Interviewer: A cysteine sits in a loop at this site, among helices bearing arginines and hydrophobic side chains. It belongs to our target, a SUF system NifU family Fe-S cluster assembly protein from Chloroflexota.

The target sequence: MARDDLDELFGDDLILDHRRHPRNPEVIDGAAVKADGANPFCGDEVHLQLAIDEQGRVSDTGFQGVGCAINQASGSMLSEAVKGKTIEEIHDLRKLFDGLMQGRPPSEEEAADLGDLAAMTAVLAFPIRIKCALLPWATLEDGIAESRK

The starting minibinder: SEKEEALEYLKDMLEIYFDLFGERARRILEAIAKSLSAEEIFLVLKFFKKPKDEAKMNKVLEKLLKGAEEGLNDKKARKFGRRVIALIERLEAQ

The predicted pose of the binder on its target:
């Protein structure tokens, strides 16, 4: 059995893909937004950095996580989803994701905006695990607020 | 290794889709690591990936948990491994 067989078997599973192949793992030194968060109940940690260009858009991201597979997949998905967005657009995307995690089905346009994040509906089967999916977003919100001080 | 990679996929799958983590998951993974080859672990992964009724999935999960609780020497591990694979093959034939 080769690694290609595992990738083939699970290639359509976006949560596992992001967990096994995290995006944007490099730390960005000197990022405009630097956010660090933790969930003391499950031990999850989130470390996020956003580089912001002169037009106020996210030009690069960094995500490093410790903890459960759901937290790590969610942070990886977030790090891709926010690229090219303004802070206002990130806030709008978070509202969509919050609704998704409350069981609200997305419209076709909303699903396109969510991208890979739409796969996180699998977590709804285990409501206590929804907080693991939300931690990266809560962490980012706090970091954005801190950067405005 | 191929085996370590397969075990990591199984760990994540147990956590994400079966809410099995911590000590219980660790014991299952230890029992499987002692008992199954990389190829056999891949068969376990395929079994859980395919849609099937909950009773079949529970039968295999219960077998894994039982092996994890019993503590396995080499002889018991080989027997456990054969029984897990035989169960999967039987359930997939139904």
């Amino acid at each position: 059995m080769a690694r290609d067989d595992l990738d083939e078997l699970f290639g359509d599973d976006l949560i596992l893909d992001h967990r096994r192949h995290p995006r944007n793992p490099e730390v960005i030194d000197g990022a405009a937004v630097k956010a660090d968060g933790a969930n003391p109940f499950c031990g999850d940690e989130v470390h996020l950095q956003l580089a912001i260009d002169e037009q106020g858009r996210v030009s690069d991201t960094g995500f490093q996580g410790v903890g459960c597979a759901i937290n790590q997949a969610s942070g990886s998905m977030l790090s891709e989803a926010v690229k090219g967005k303004t802070i206002e657009e990130i806030h709008d995307l978070r509202k969509l994701f919050d609704g998704l995690m409350q069981g609200r089905p997305p419209s076709e346009e909303e699903a396109a905006d969510l991208g890979d994040l739409a796969a996180m509906t699998a977590v709804l089967a285990f409501p206590i695990r929804i907080k693991c999916a939300l931690l990266p977003w809560a962490t980012l919100e706090d970091g954005i607020a801190e950067s405005r001080k | 290794s191929e085996k370590e990679e397969a075990l990591e996929y199984l760990k994540d799958m147990l956590e994400i889709y079966f809410d099995l983590f911590g000590e219980r998951a660790r014991r299952i993974l230890e029992a499987i690591a002692k008992s199954l080859s990389a190829e056999e672990i891949f068969l376990v992964l395929k079994f859980f990936k395919k849609p099937k009724d909950e009773a079949k999935m529970n039968k295999v999960l219960e077998k894994l948990l039982k092996g994890a609780e019993e503590g396995l020497n080499d002889k018991k591990a080989r027997k456990f491994g054969r029984r897990v694979i035989a169960l999967i093959e039987r359930l997939e034939a139904q």

What kind of evidence do we have?

Designer: Every structure and outcome comes from prediction, and no binding has been measured. Substitutions are always in the binder. Each variant is compared with the reference, the best design so far, initially the starting one.

Interviewer: Binder E2, in helix 1, rests against target M1 and A2, while E54, in helix 4, has no steady contact. Characterise the outcome of E2D with E54K.

Designer: Improved binding is predicted, so this becomes the reference. The shorter D2 keeps M1, K54 stays clear of the target, and binder D12 gains target A69. These contacts don't clearly explain the gain.

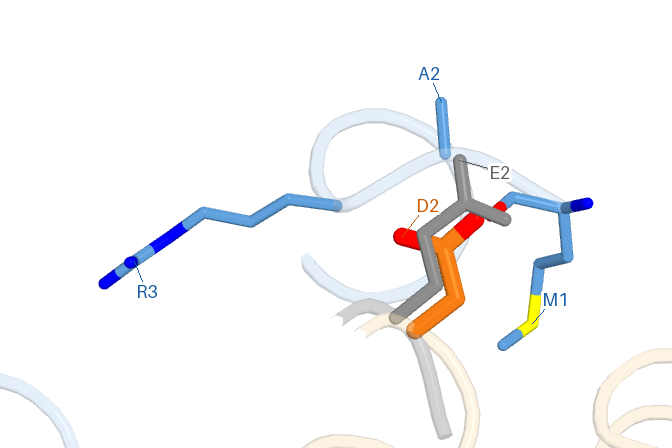
E2D near target M1, A2 and R3, with the old side chain gray, the new one orange and target residues blue. The close-ups each come from a single predicted structure, whose polar contacts are dashed; the discussion ignores those that don't recur across predictions.

Interviewer: In helix 1, E15 hydrogen-bonds to the target's A69 backbone, and I16 nestles against target I15, L16 and A69. Should I expect E15Q with I16Y to boost binding?

Designer: No, expect a steep decline. No reliable binding arrangement emerges. Losing the charge may weaken the hydrogen bond, or tyrosine may overfill the hydrophobic patch.

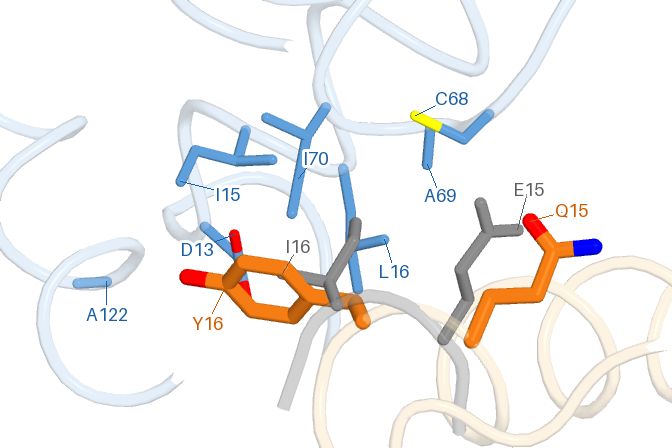
I16Y and E15Q near target I15, L16 and A69.

Interviewer: Binder D2 touches target M1, and Y17, on the same helix, hydrogen-bonds to target D13. Is binding enhanced by D2E with Y17E?

Designer: No, it is predicted to diminish. E2 only grazes target M1 and A2, and E17 puts a negative charge beside D13. Trading a hydrogen bond for repulsion probably hurts, though the reversal at position 2 may contribute.

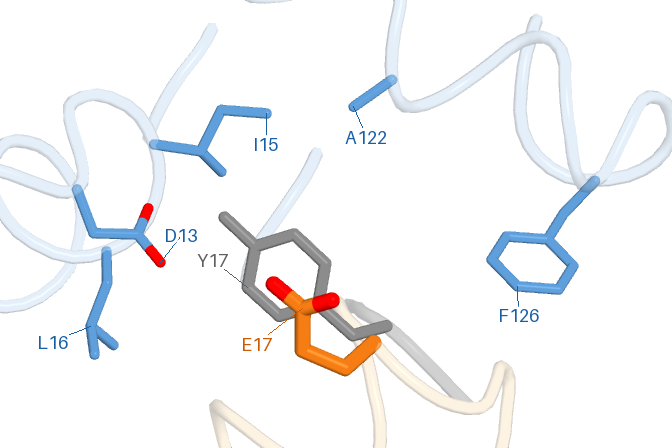
Y17E near target D13, A122 and F126.

Interviewer: D19, in the loop after helix 1, leans on target F126 and forms a salt bridge with R129. K59, in helix 4, has no steady contact. Does D19G with K59E favour binding or disfavour it?

Designer: Neither, the prediction suggests, so the reference stays. G19 merely brushes F126, and E59 contacts nothing steadily. The salt bridge seems dispensable, perhaps because water competes for exposed charges.

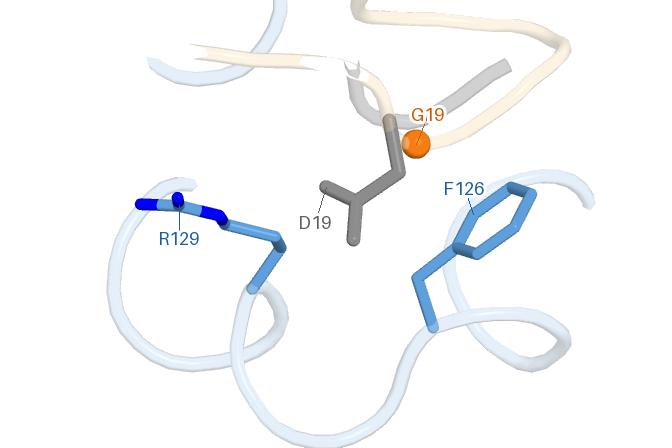
D19G beside target F126 and R129.

Interviewer: Binder E8 pairs with target R20, loop residue F21 lies against target R129, and both M13 and helix 3's L45 touch target F10. What are E8K, M13I, F21Y and L45K likely to do to binding?

Designer: Likely diminish it greatly. The model cannot place this variant with confidence. Lysines facing an arginine and a phenylalanine are plausible liabilities, but no substitution is isolated.

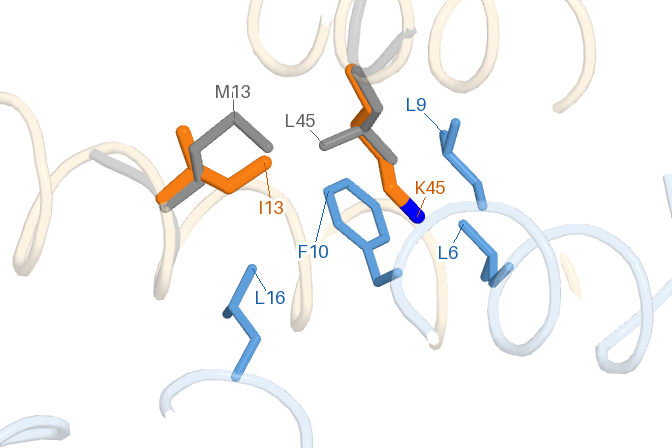
L45K and M13I, overlaid on the reference pose, near target L6, L9 and F10.

Interviewer: Binder D19 still engages target F126 and R129. G22, in helix 2, has no steady contact, and A38, in helix 3, skims target M1. Characterise the outcome of D19G, G22P and A38F.

Designer: Improved binding is predicted, and all three enter the reference. The backbones of G19 and binder L20 hydrogen-bond to target R129, P22 meets C68, and F38 meets A2. Binder A6 and Y17 also gain target L6 and A122, respectively. Glycine's flexibility and proline's rigidity may together shape the loop, while phenylalanine extends helix 3's reach. D19G brought no gain earlier, so its companions probably matter.

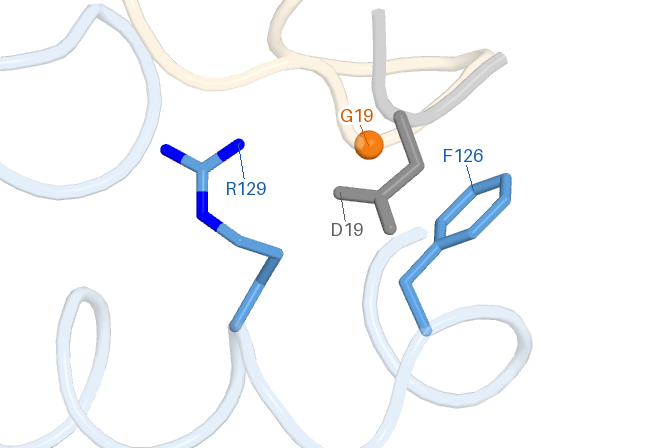
D19G with target F126 and R129.

Interviewer: Binder E15 holds target A69, Y17 touches target D13 and A122, and F21 touches target C42 and R129. F42, in helix 3, covers target D5, L6 and L9. Should I expect E15F, Y17V, F21W and F42I to boost binding?

Designer: No, expect a large decline, with no dependable pose. Phenylalanine and valine cannot make the old side-chain hydrogen bonds, and isoleucine offers less surface than F42. Any of the four could be responsible.

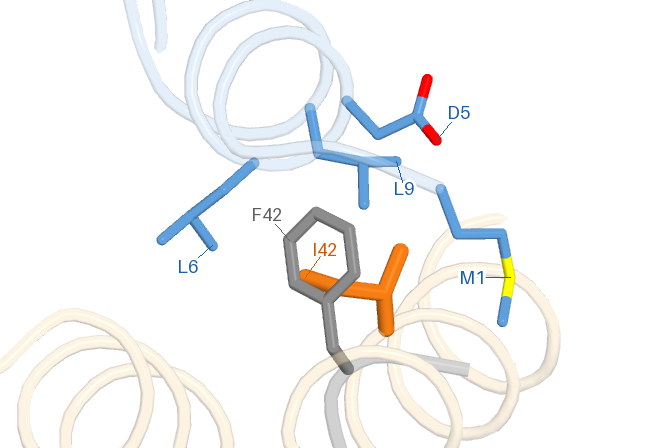
F42I near target D5, L6 and L9.

Interviewer: Binder E5 touches target L6 and pairs with R20. E15 holds target A69, and I16 contacts target I15, L16 and A69. Is binding enhanced by E5D, E15V and I16V?

Designer: No, it is predicted to diminish sharply. D5 pairs with target R3 instead, V15 makes only glancing contacts, and V16 keeps just I15. Binder G19 loses its hydrogen bond to R129. Binder Y17 and F38 pick up target L16 and L6, respectively, but the shorter side chains apparently leave the interface underfilled.

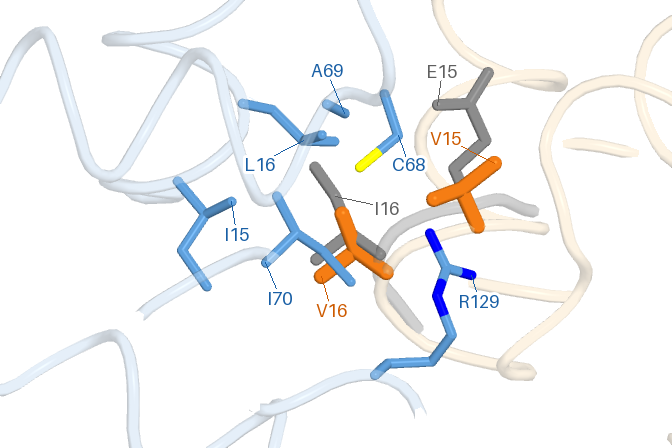
I16V and E15V near target I15, L16 and A69.

Interviewer: Binder D12 touches target L16 and A69 and pairs with R19. E15 bonds to target A69, G19 to target R129, and helix 3's K49 lies across target L9 and F10. Do D12E, E15T, G19A and K49R favour binding or disfavour it?

Designer: They strongly disfavour it in the prediction, which finds no convincing complex. Threonine may be too short to reach A69, and even charge-preserving substitutions can disturb a close fit.

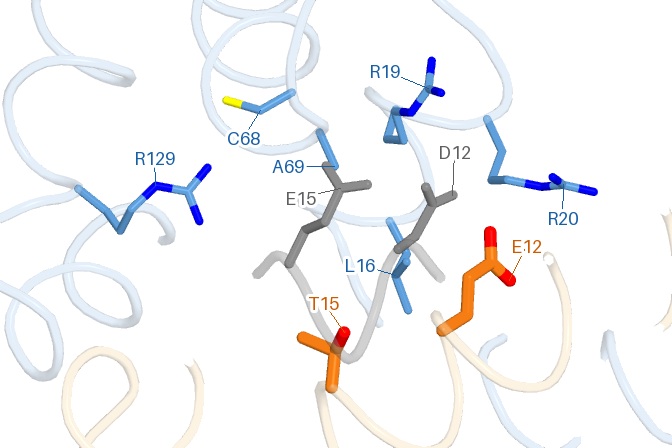
D12E and E15T, overlaid on the reference pose, near target L16, R19 and A69.

Interviewer: Take just the hydrogen bonds from binder E15 to target A69 and from G19's backbone to target R129. What are E15I and G19R likely to do?

Designer: Likely diminish binding severely, leaving the pose uncertain. Isoleucine's side chain cannot hydrogen-bond, and the new arginine would bring positive charge near R129. Either could explain it.

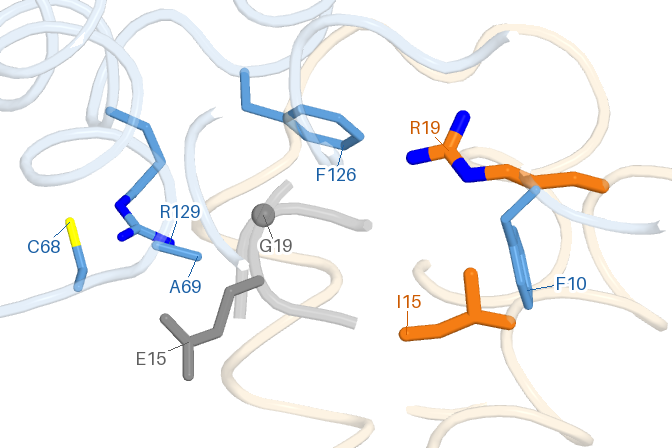
E15I and G19R, overlaid on the reference pose, near target A69, F126 and R129.

Interviewer: Binder D12 pairs with target R19, M13 touches target F10, Y17 bonds to target D13, and F21 rests on target C42 and R129. Characterise the outcome of D12E, M13Y, Y17L and F21E.

Designer: Heavily impaired binding is predicted, without a trustworthy pose. Losing the rings at 17 and 21, or lengthening the acid at 12, could spoil the fit. The effects cannot be separated.

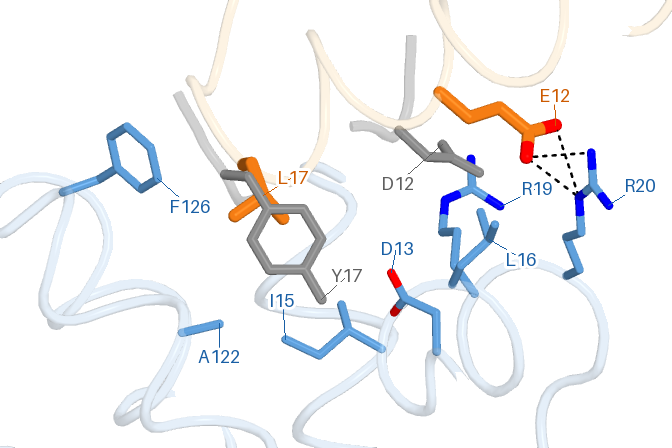
D12E and Y17L near target D13, L16 and R19.

Interviewer: Binder D2 touches target A2, G19 bonds to target R129, and P22 meets target C68. N73, in a loop, has no steady contact. Should I expect D2E, G19D, P22G and N73S to boost binding?

Designer: No, expect a decline. E2 keeps A2, while G22 and S73 lack steady contacts. D19 regains F126, and both it and binder E15 form salt bridges with R129. However, binder L20 loses its backbone bond there, E5 loses target R20, and binder D12 loses A69. This suggests that added charge pairs don't make up for the earlier fit.

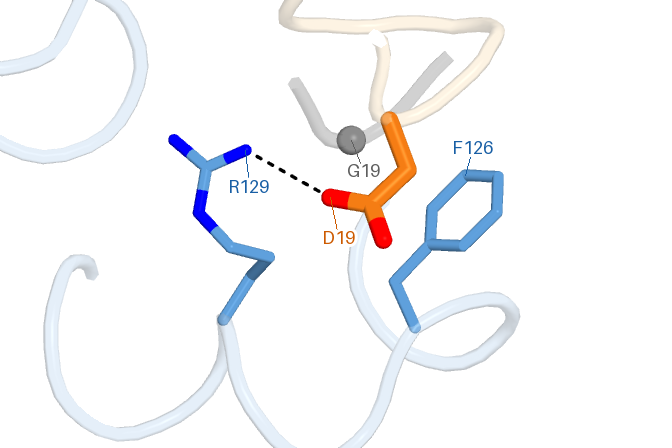
G19D beside target F126 and R129.

Interviewer: Binder M13 touches target F10. Loop residues P51 and K52, and R82 in helix 5, have no steady contact. Is binding enhanced by M13Y, P51E, K52P and R82K?

Designer: Yes, it is predicted to be, and all four join the reference. Y13 keeps F10, and the others remain off the interface. Packing one aromatic ring against another may help, as may changes to the binder's own loop. M13Y also appeared in a variant that fared much worse, so context matters.

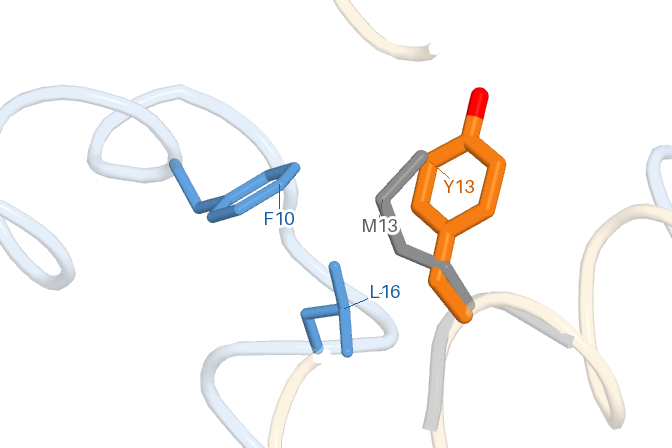
M13Y near target F10 and L16.

Interviewer: Binder R24 and A31, in helix 2, and K59 all lack steady target contacts. Do R24V, A31L and K59E favour binding or disfavour it?

Designer: Neither, it seems from the model, and the reference stands. The new residues also stay off the interface, which probably explains it. Binder E5 gains a salt bridge with target R3, without evident benefit.

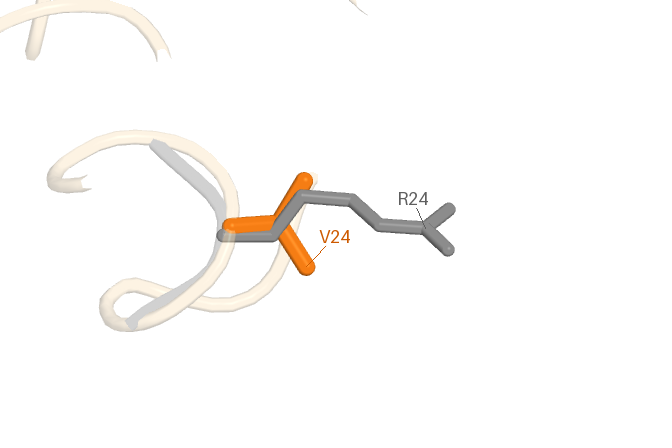
R24V, with no target residue close enough to be drawn.

Interviewer: Binder Y9, in helix 1, packs against target L6, F10 and R20 and hydrogen-bonds to D7. D2 and F38 touch target A2, and P22 touches target C68. What are D2N, Y9R, P22I and F38W likely to do?

Designer: Likely diminish binding substantially. N2 and W38 keep A2, and I22 touches target G67 and C68. R9 pairs with D7 and bonds to L6's backbone, but loses F10 and sits near the like-charged R20. Binder E5 also loses L6. I suspect the missing ring and the repulsion, though neither is isolated.

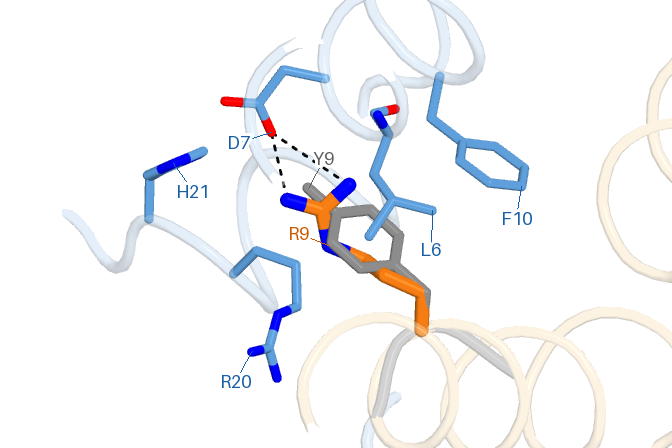
Y9R among target L6, D7, F10 and R20.

Interviewer: Binder D12 pairs with target R19 and R20, I16 fits against target I15, L16 and A69, and F42 covers target D5, L6 and L9. Characterise the outcome of D12E, I16F and F42R.

Designer: Greatly impaired binding is predicted, and the complex is uncertain. The larger residues at 12 and 16 may crowd the interface, while arginine at 42 would put a charge against leucines.

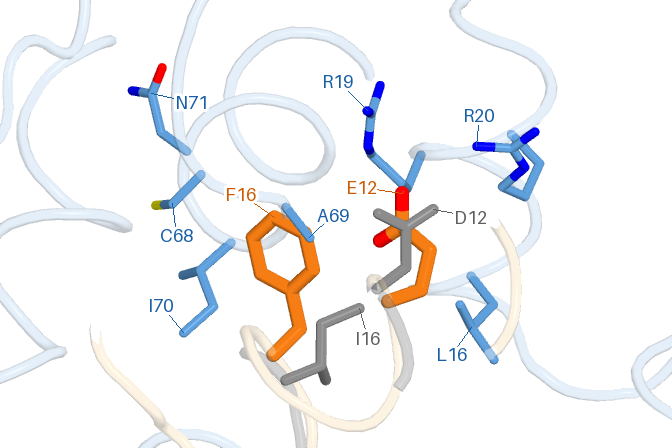
I16F and D12E, overlaid on the reference pose, near target L16, R19 and A69.

Interviewer: Binder G19 bonds through its backbone to target R129, and F38 touches target A2. Should I expect G19D with F38V to boost binding?

Designer: No, expect a large decline. D19 touches F126 without a salt bridge, and V38 makes no steady contact. Binder L20 loses its bond to R129, E15 its packing against A69, and Y17 its contact with A122. The loop and helix 3 may be loosening together.

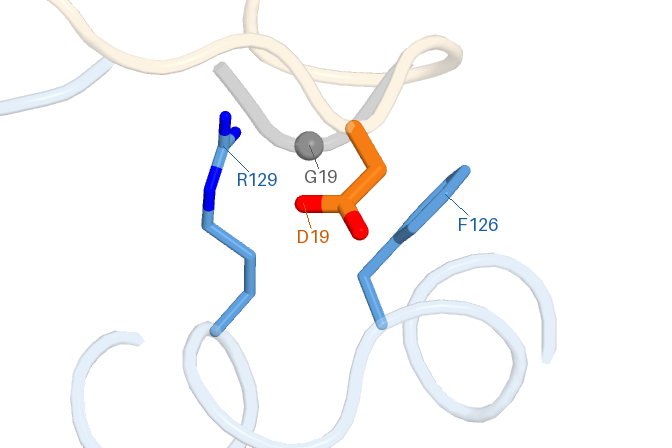
G19D near target F126 and R129.

Interviewer: Binder E8 pairs with target R20, I16 contacts target I15, L16 and A69, and L20's backbone bonds to target R129. K49 lies across target L9 and F10 and pairs with the target's D12. Is binding enhanced by E8L, I16N, L20F and K49R?

Designer: No, it is predicted to diminish drastically, with no credible pose. Leucine cannot form E8's salt bridge, and polar asparagine probably suits the hydrophobic patch poorly.

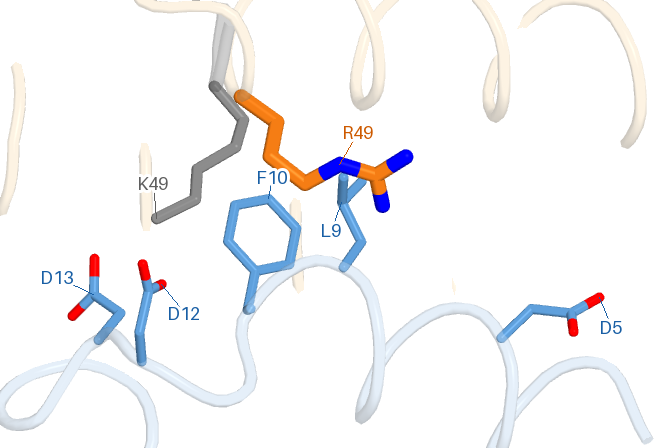
K49R, overlaid on the reference pose, near target L9, F10 and D12.

Interviewer: Which design comes out best overall?

Designer: The one carrying E2D, M13Y, D19G, G22P, A38F, P51E, K52P, E54K and R82K. It is predicted to bind far better than the start, with a confidently modelled interface.

Its sequence: SDKEEALEYLKDYLEIYFGLFPERARRILEAIAKSLSFEEIFLVLKFFKKEPDKAKMNKVLEKLLKGAEEGLNDKKARKFGKRVIALIERLEAQ

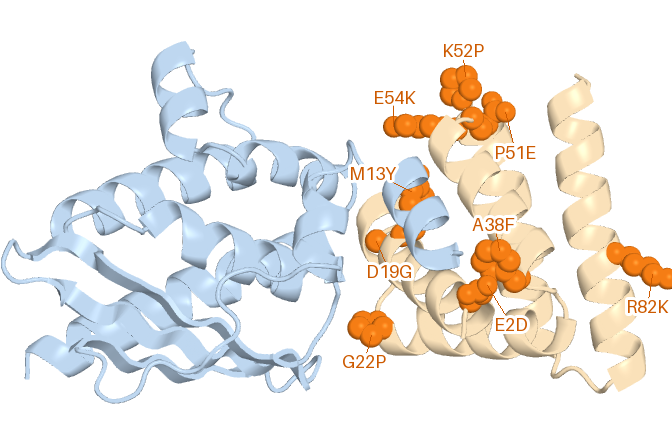
The final complex, with the target pale blue, the binder pale orange and side chains that differ from the start as orange spheres.

Interviewer: What does this target want from a binder?

Designer: The predictions favour a helix combining acids with hydrophobic side chains. Binder E5, E8 and D12 face target R19 and R20, E15 bonds to the A69 backbone, and I16 fits against I15 and L16. Binder Y9, Y13, F42, L45 and K49 cover target L6, L9 and F10, while Y17 hydrogen-bonds to target D13.

Beyond that helix, they favour binder G19 and L20 offering their backbones to target R129, with F21 alongside, P22 against target C68 and F38 reaching target A2.

They argue against like charges near target D13 or the arginines, and against giving up hydrophobic packing for a salt bridge. Every variant that changes binder D12, E15 or I16 is predicted to do far worse. Those substitutions never come alone, so the pattern is stronger evidence than any single explanation.